The surface this binder covers, on the gamma subunit of dissimilatory sulfite reductase from Thermodesulfobacteriota, combines a hydrophobic patch, exposed backbone, a polar rim and the protein's C-terminal tail. All structures and outcomes here are computed, so they are plausible predictions that no measurement has confirmed.

Target sequence: MEAFTIGNEVAEFSGDGYLLKPELWTEEMAQQIASHVGIANLSENHWVVIHYVRGYWDKNRTSPLISQVSRSTRFRLDQLQALFPMGLARGACRIAGLPKPDGCV

Starting minibinder, 93 residues: SVLSKMRKEFIEFLDENGDFLFKELVEIYGNEEAARRILKYMKEFAKRLKNPEKGLEELEKLMKEYGEDDDEEVVKLLKKIAKQFIKELEEEN

Co-folded model of the target and the binder:
């Protein structure tokens, strides 16, 4: 389990690398998580996807289907794979500070 | 029809991206056999779905036909994915 300090609070992550308290998430934390999973710098295109999945989760308390991500962001799946080579669950959702997805088809 | 087109596109999406989707499901569920079954069920579900309002009934019929898997976690995940897919279809209309 890894941890960040945010002010006087420690952000804790599950053994799989997902933020345990999504409300502590910041964009600075997102960049630190991204660096840990192999994305040195989050581009504007990365942020489009990250904000989409986080917004969807805020509304629905679940992760969107991959087909929904592709349609809504207008990125083809090959573009999404290039942005997040480790996958959307281990990439975009982790970086967005969301709980582990339970269905990404 | 719009529904027929959306079903075909979803089926093609599953076929064209099967390796990626399989890896995503294995990462989430931790079980290769379950991931394979979920993809198979979703493909068959999409093929049979004519009326979104009856989508969950169609899923239950499909699961009954295949009837040999009692894994509660697979069943729960499949129902969740199907509900999201049905919601997507209804929002497109």
């Amino acid at each position: 389990m890894e941890a960040f300090t945010i002010g006087n609070e420690v952000a804790e992550f599950s053994g799989d690398g997902y933020l345990l308290k999504p409300e502590l998430w910041t964009e600075e934390m997102a960049q630190q998580i991204a660096s840990h999973v192999g994305i040195a710098n989050l581009s504007e295109n990365h942020w489009v996807v990250i904000h989409y999945v986080r917004g969807y989760w805020d509304k629905n308390r679940t992760s969107p289907l991959i087909s929904q991500v592709s349609r809504s962001t207008r990125f083809r799946l090959d573009q999404l794979q290039a942005l997040f080579p480790m996958g959307l669950a281990r990439g975009a959702c982790r970086i967005a500070g969301l709980p582990k997805p339970d269905g990404c088809v | 029809s719009v529904l027929s087109k959306m079903r075909k596109e979803f089926i093609e999406f599953l076929d064209e991206n099967g390796d990626f989707l399989f890896k995503e499901l294995v990462e989430i569920y931790g079980n290769e056999e379950a991931a394979r079954r979920i993809l198979k069920y979703m493909k068959e579900f999409a093929k049979r779905l004519k009326n979104p309002e009856k989508g969950l009934e169609e899923l239950e019929k499909l699961m009954k036909e295949y009837g040999e898997d009692d894994d509660e976690e697979v069943v729960k995940l499949l129902k969740k994915i199907a509900k999201q897919f049905i919601k997507e279809l209804e929002e497109e209309n």

The binder's first helix lays Phe13 and Phe20 across target Ile66 and Leu77, while its Glu24 hydrogen-bonds to the backbone of target Leu88 and Ala89. Its fourth helix meets the target's rim around Tyr56 and its tail around Asp102. Every substitution is made in the binder, starting from the running best.

Trial 1 puts tyrosine in place of both Phe10 and Phe20, and predicted affinity rises. Binder Tyr20 still covers target Ile66, Leu77 and Gln81 and adds a hydrogen bond to the Leu88 backbone. Binder Tyr10 keeps target Ser67 and reaches Val105. Tyrosine offers a hydroxyl without giving up the ring, which may suit either site. Both substitutions carry forward.

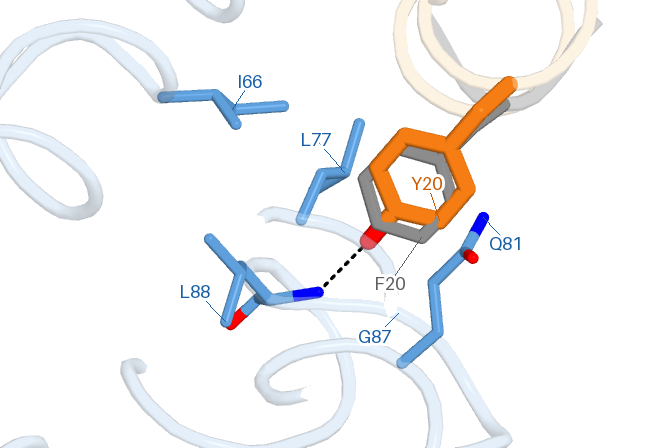
Tyrosine in place of Phe20, with the old side chain gray, the new one orange, and target residues including Ile66, Leu77 and Leu88 blue. In every panel, a dashed line is a polar contact in that particular model; the text goes by what most predictions agree on, which may be fewer bonds.

Trial 2 has phenylalanine in place of Tyr10, leucine in place of Phe13, glutamine in place of Glu24 and proline in place of Glu91. Predicted affinity falls sharply, and no reliable binding arrangement emerges. Neutralizing binder Glu24 could weaken its backbone bonds, though lost aromatic packing or a helix-disrupting proline could also contribute.

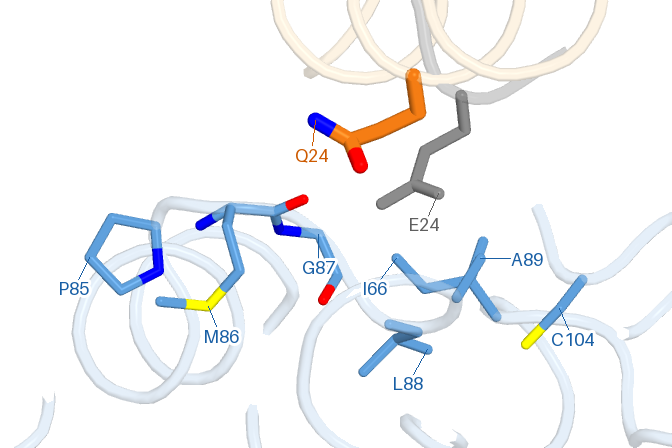
Glutamine in place of Glu24, near target Gly87, Leu88 and Ala89.

With histidine in place of Glu24 and valine in place of Ile38, trial 3 brings a large fall in predicted affinity. Binder His24 touches target Ile66, Leu88 and Cys104 but makes none of glutamate's backbone hydrogen bonds. That seems the likelier cost, since binder Ile38 only grazes the target to begin with.

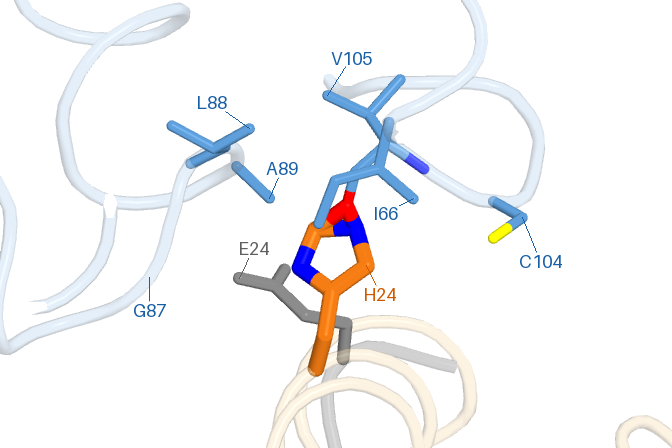
Histidine in place of Glu24, near target Ile66, Leu88 and Cys104.

Trial 4 uses aspartate in place of Glu24 and phenylalanine in place of Met42, and predicted affinity falls. Aspartate preserves the bonds to target Leu88 and Ala89 but no longer reaches Ile66, while binder Phe42 finds no lasting partner. The shorter acid may shift the first helix, as binder Asn17 also leaves target Leu77.

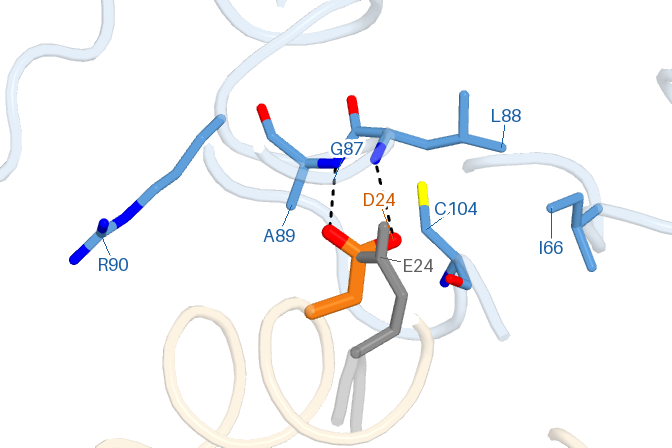
Aspartate in place of Glu24, with target Ile66, Leu88 and Ala89.

Trial 5 combines leucine in place of Tyr10, glycine in place of Leu14, glutamine in place of Glu88 and alanine in place of Glu91. Predicted affinity falls steeply, leaving the binder's position uncertain. Glutamine cannot keep the salt bridge to target Arg71, the ring against target Ser67 is gone, and glycine may loosen the first helix.

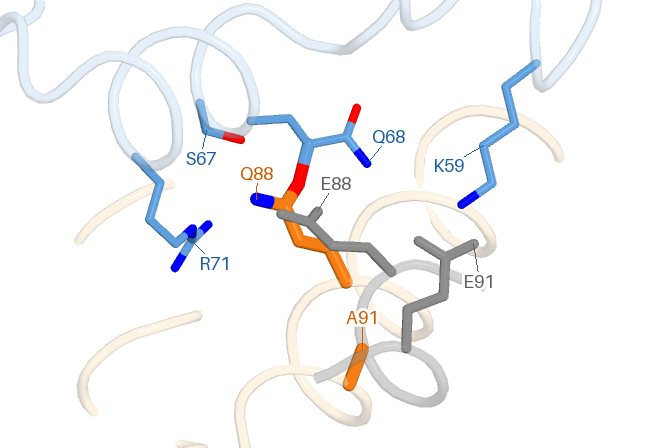
Glutamine in place of Glu88 and alanine in place of Glu91, with target Lys59, Gln68 and Arg71.

In trial 6, leucine in place of Glu24 and tyrosine in place of Glu27 make predicted affinity fall a long way. There is no dependable complex to inspect, but leucine's side chain cannot hydrogen-bond to the target backbone, and tyrosine cannot replace the salt bridge to target Arg90.

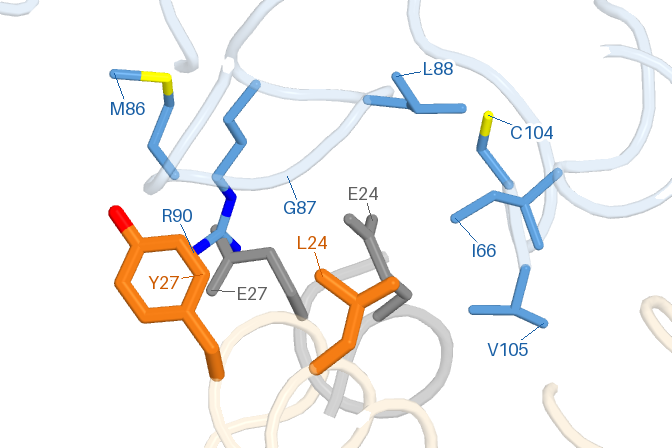
Leucine in place of Glu24 and tyrosine in place of Glu27, with target Leu88 and Arg90.

Trial 7 introduces asparagine in place of Leu21 and aspartate in place of Glu88. Predicted affinity falls heavily, and the binder cannot be placed with confidence. Asparagine is probably too polar for leucine's spot against target Ile66 and Val105, and the shorter acid may struggle to reach target Gln68 and Arg71.

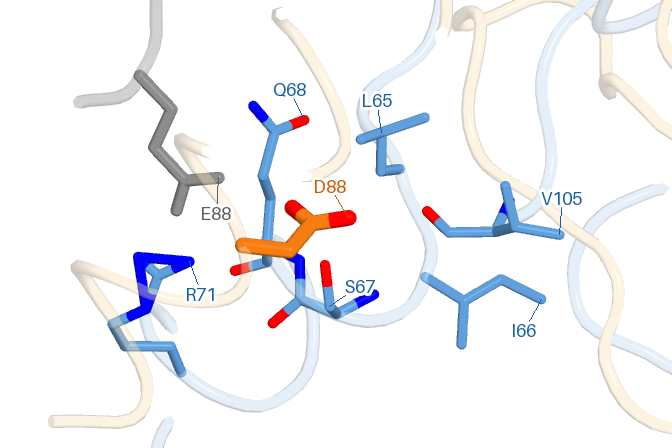
Aspartate in place of Glu88, overlaid on the earlier design's pose beside target Gln68 and Arg71.

Valine in place of Asn17 and tryptophan in place of Glu24 make up trial 8, where predicted affinity falls sharply. No trustworthy pose results. A bulky ring plausibly fits badly where glutamate meets the target backbone, though the change beside target Leu77 may matter too.

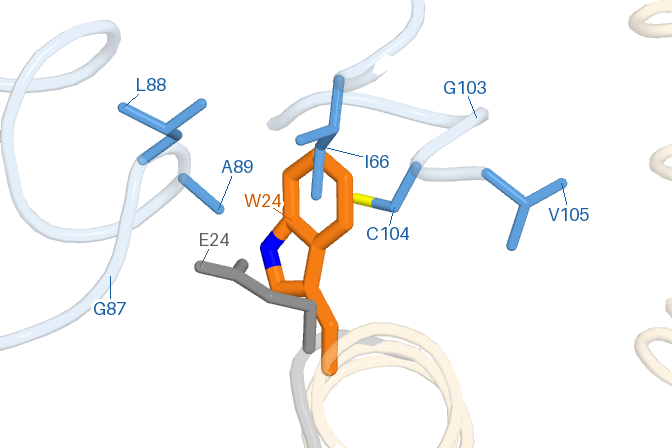
Tryptophan in place of Glu24, overlaid on the earlier design's pose beside target Ile66, Leu88 and Ala89.

Trial 9 puts methionine in place of Leu21 and lysine in place of Tyr29, and predicted affinity falls. Methionine keeps target Val105 but loses Ile66. Lysine gives up tyrosine's hydrogen bonds to the backbone of target Asp102 and Gly103, so both the patch and the tail appear less well held.

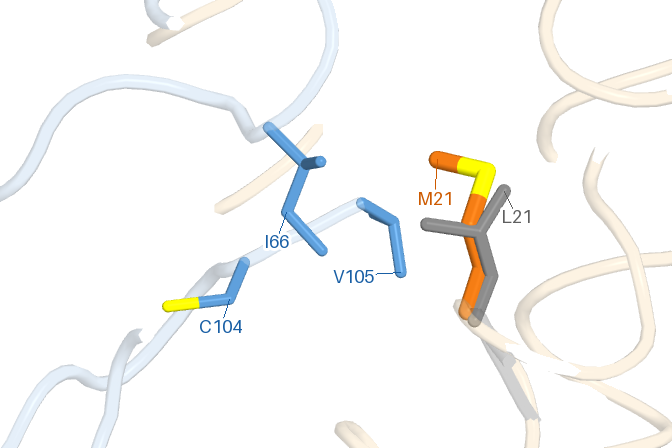
Methionine in place of Leu21, with target Ile66, Cys104 and Val105.

Trial 10 brings tryptophan in place of Met6, methionine in place of Phe13, alanine in place of Leu14 and aspartate in place of Glu24. The fall in predicted affinity is large. Tryptophan gains contact with target Leu65 and Arg71, but binder positions 13 and 24 both lose target Ile66, and binder Glu88 loses its salt bridge. Extra packing at the edge apparently cannot make up the difference.

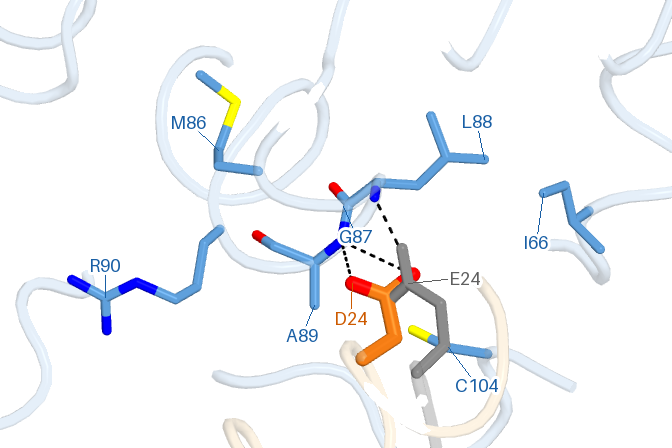
Aspartate in place of Glu24, among target Ile66, Gly87, Leu88 and Ala89.

With glutamine in place of Met6 and alanine in place of Tyr10, predicted affinity falls in trial 11. Binder position 6 only brushes target Arg71 either way. The likelier cause is alanine, which is too small to reach target Ser67 and Val105 as the ring does.

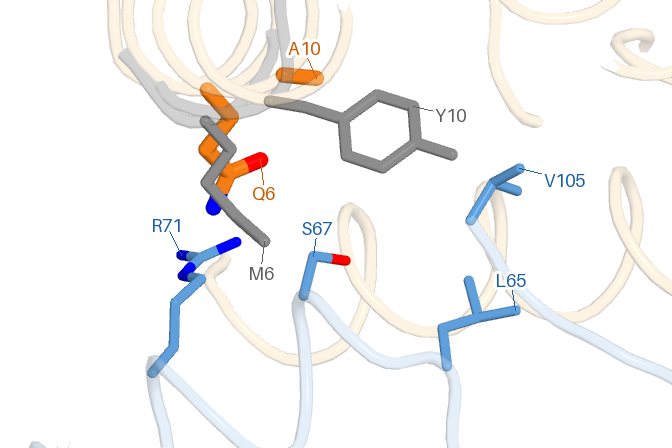
Alanine in place of Tyr10 and glutamine in place of Met6, with target Ser67, Arg71 and Val105.

Trial 12 uses leucine in place of Ile28 and alanine in place of Leu77, and predicted affinity rises. Binder Leu28 trades target Ala89 for Gly103 while staying against Lys100, Pro101 and Cys104. Binder position 77 remains marginal, but nearby Lys80 gains a hydrogen bond to target Thr62. The tail may fit better, although some backbone bonds are lost and the contacts do not fully explain the gain. This becomes the running best.

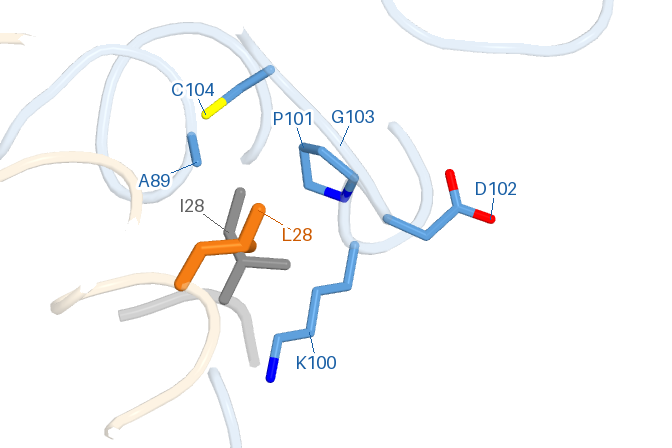
Leucine in place of Ile28, with target Lys100, Pro101, Gly103 and Cys104.

Trial 13 has asparagine in place of Gln84 and glutamine in place of Asn93, and predicted affinity holds about level. Binder Asn84 stays against target Leu65 but drops the hydrogen bonds to Tyr56, Ser63 and Gln68; binder position 93 makes no stable contact. The contacts do not explain why this costs so little. Neither substitution is kept.

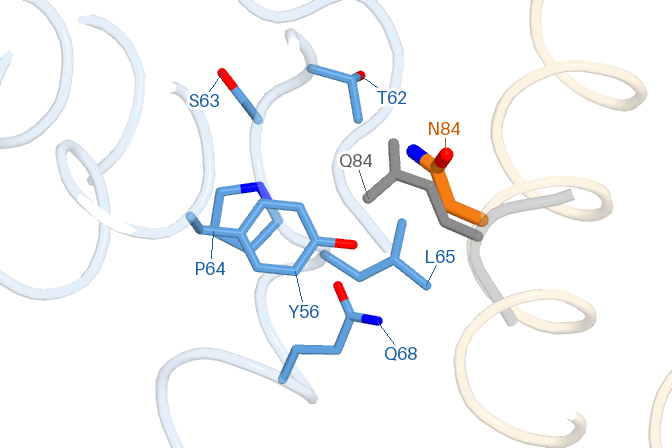
Asparagine in place of Gln84, with target Tyr56, Ser63, Leu65 and Gln68.

Trial 14 combines serine in place of Phe13, asparagine in place of both Tyr29 and Lys80, and tyrosine in place of Ile81. Predicted affinity falls. Serine scarcely reaches target Ile66 and Leu77, the asparagines forfeit the backbone bond and salt bridge to target Asp102, and tyrosine exchanges isoleucine's contacts for target Cys104. Any of these could be responsible.

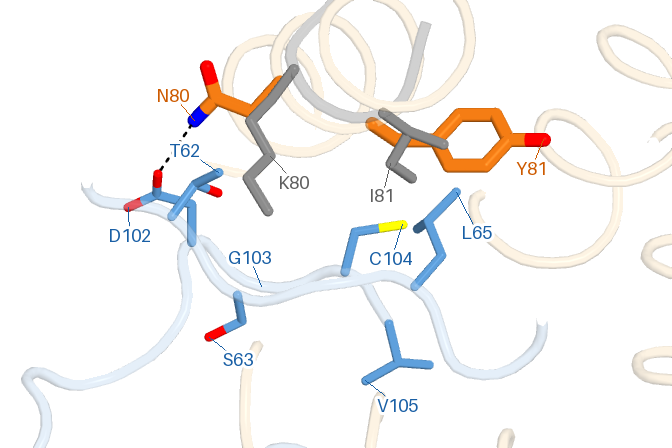
Tyrosine in place of Ile81 and asparagine in place of Lys80, with target Leu65, Asp102 and Cys104.

Trial 15 introduces glycine in place of Glu27, arginine in place of Lys76, asparagine in place of Gln84 and isoleucine in place of Lys87. Predicted affinity rises sharply. Unlike the lysine before it, binder Arg76 lies against the target's tail and forms a salt bridge with Asp102. Binder Ile87 swaps a hydrogen bond to target Asn60 for packing against that residue and Tyr56.

Here binder Asn84 keeps the hydrogen bonds it loses in trial 13, suggesting that its fit depends on its neighbours. Glycine gives up the salt bridge to target Arg90, which appears dispensable in this setting. No substitution can be credited alone, and all four carry forward.

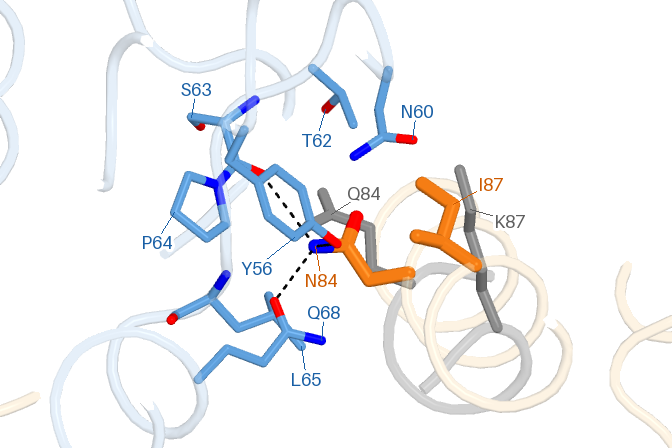
Asparagine in place of Gln84 and isoleucine in place of Lys87, with target Tyr56, Asn60 and Gln68.

In trial 16, with valine in place of Ile11 and glycine in place of Lys80, predicted affinity falls. Binder position 11 lies off the interface. Binder Lys80, however, now hydrogen-bonds to target Ser63 and the Cys104 backbone and rests against Leu65. Glycine removes all of this and may also soften the helix.

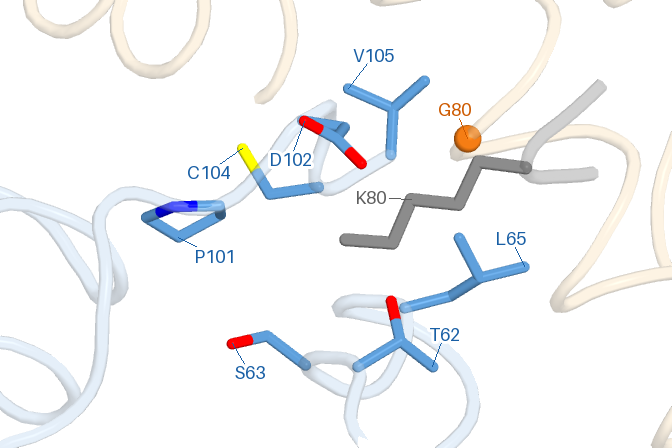
Glycine in place of Lys80, with target Ser63, Leu65 and Cys104.

Trial 17 puts serine in place of Phe13, arginine in place of Glu24, isoleucine in place of Leu25 and tryptophan in place of Tyr29. Predicted affinity falls steeply, with no convincing bound structure. Reversing the charge beside the backbone of target Leu88 and Ala89 is one suspect, along with stripping a ring from the hydrophobic patch and disturbing the tail contacts.

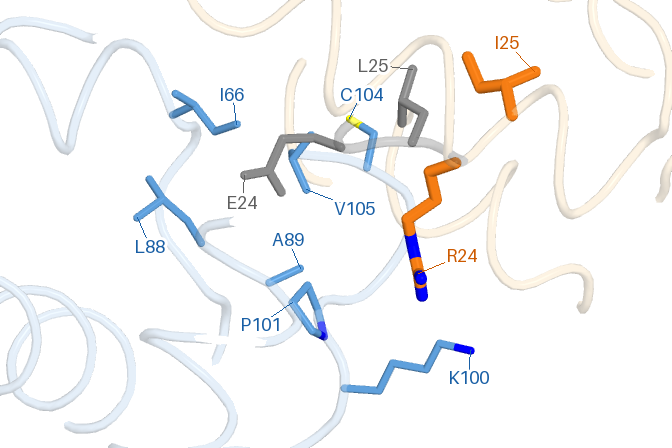
Arginine in place of Glu24 and isoleucine in place of Leu25, overlaid on the earlier design's pose beside target Leu88, Ala89 and Cys104.

Lysine in place of Met6 and glycine in place of Lys80 give trial 18 a large fall in predicted affinity. Glycine again loses the bonds to target Ser63 and Cys104, and binder Leu28 loses its backbone bond to target Lys100. Neither residue at binder position 6 holds a target contact, so why the fall exceeds that of trial 16 is unclear.

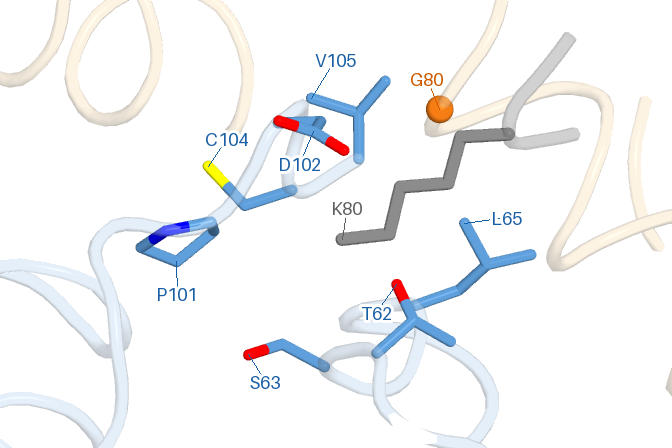
Glycine in place of Lys80, with target Ser63, Asp102 and Cys104.

Trial 19 has phenylalanine in place of Leu21, methionine in place of Tyr29, lysine in place of Arg76 and glutamate in place of Lys80. Predicted affinity falls sharply. Binder Glu80 makes new hydrogen bonds but sits close to the similarly charged target Asp102, a likely repulsion. Methionine loses the bond to the target Gly103 backbone. Binder Lys76 keeps the salt bridge and binder Phe21 adds target Val105, apparently without compensating.

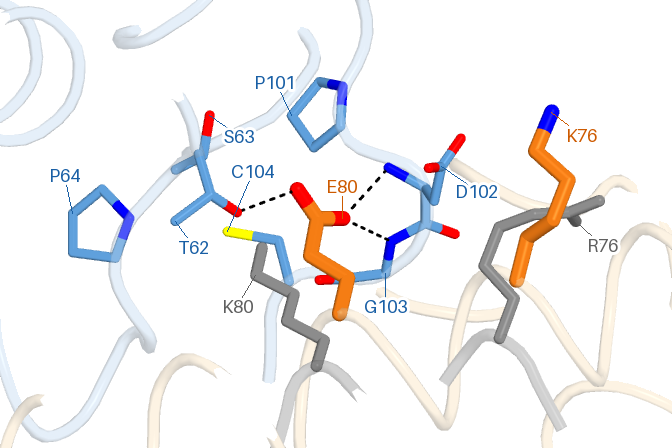
Glutamate in place of Lys80 and lysine in place of Arg76, with target Thr62, Asp102 and Gly103.

The best design overall comes from trial 15, with predicted affinity far above the start. Its substituted residues are Tyr10, Tyr20, Gly27, Leu28, Arg76, Ala77, Asn84 and Ile87.

Final sequence: SVLSKMRKEYIEFLDENGDYLFKELVGLYGNEEAARRILKYMKEFAKRLKNPEKGLEELEKLMKEYGEDDDEEVVRALKKIAKNFIIELEEEN

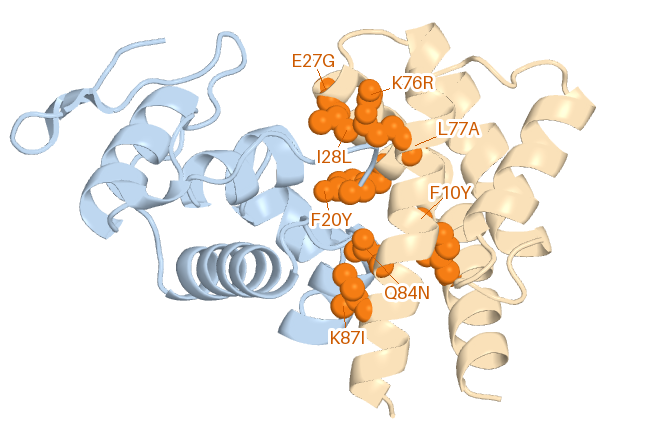
The final complex, with the target pale blue, the binder pale orange and the side chains that differ from the start as orange spheres.

Against this target, the predictions favor aromatic rings at binder positions 10, 13 and 20, with leucine at 21, to cover the patch around target Ile66, Ser67 and Leu77. They favor glutamate at binder position 24, which both bonds to the backbone of target Leu88 and Ala89 and reaches Ile66. Every design replacing it fares worse, although each also carries other substitutions.

Along the target's tail, the favored binder offers leucines at 25 and 28, a hydrogen-bonding tyrosine at 29, and positive side chains at 76 and 80. Near target Tyr56, it pairs an amide at 84 with a hydrophobic side chain at 87. The predictions argue against shrinking the aromatic residues, making position 21 polar, replacing Glu24, or putting glycine or an acid at position 80 beside the target's negatively charged tail.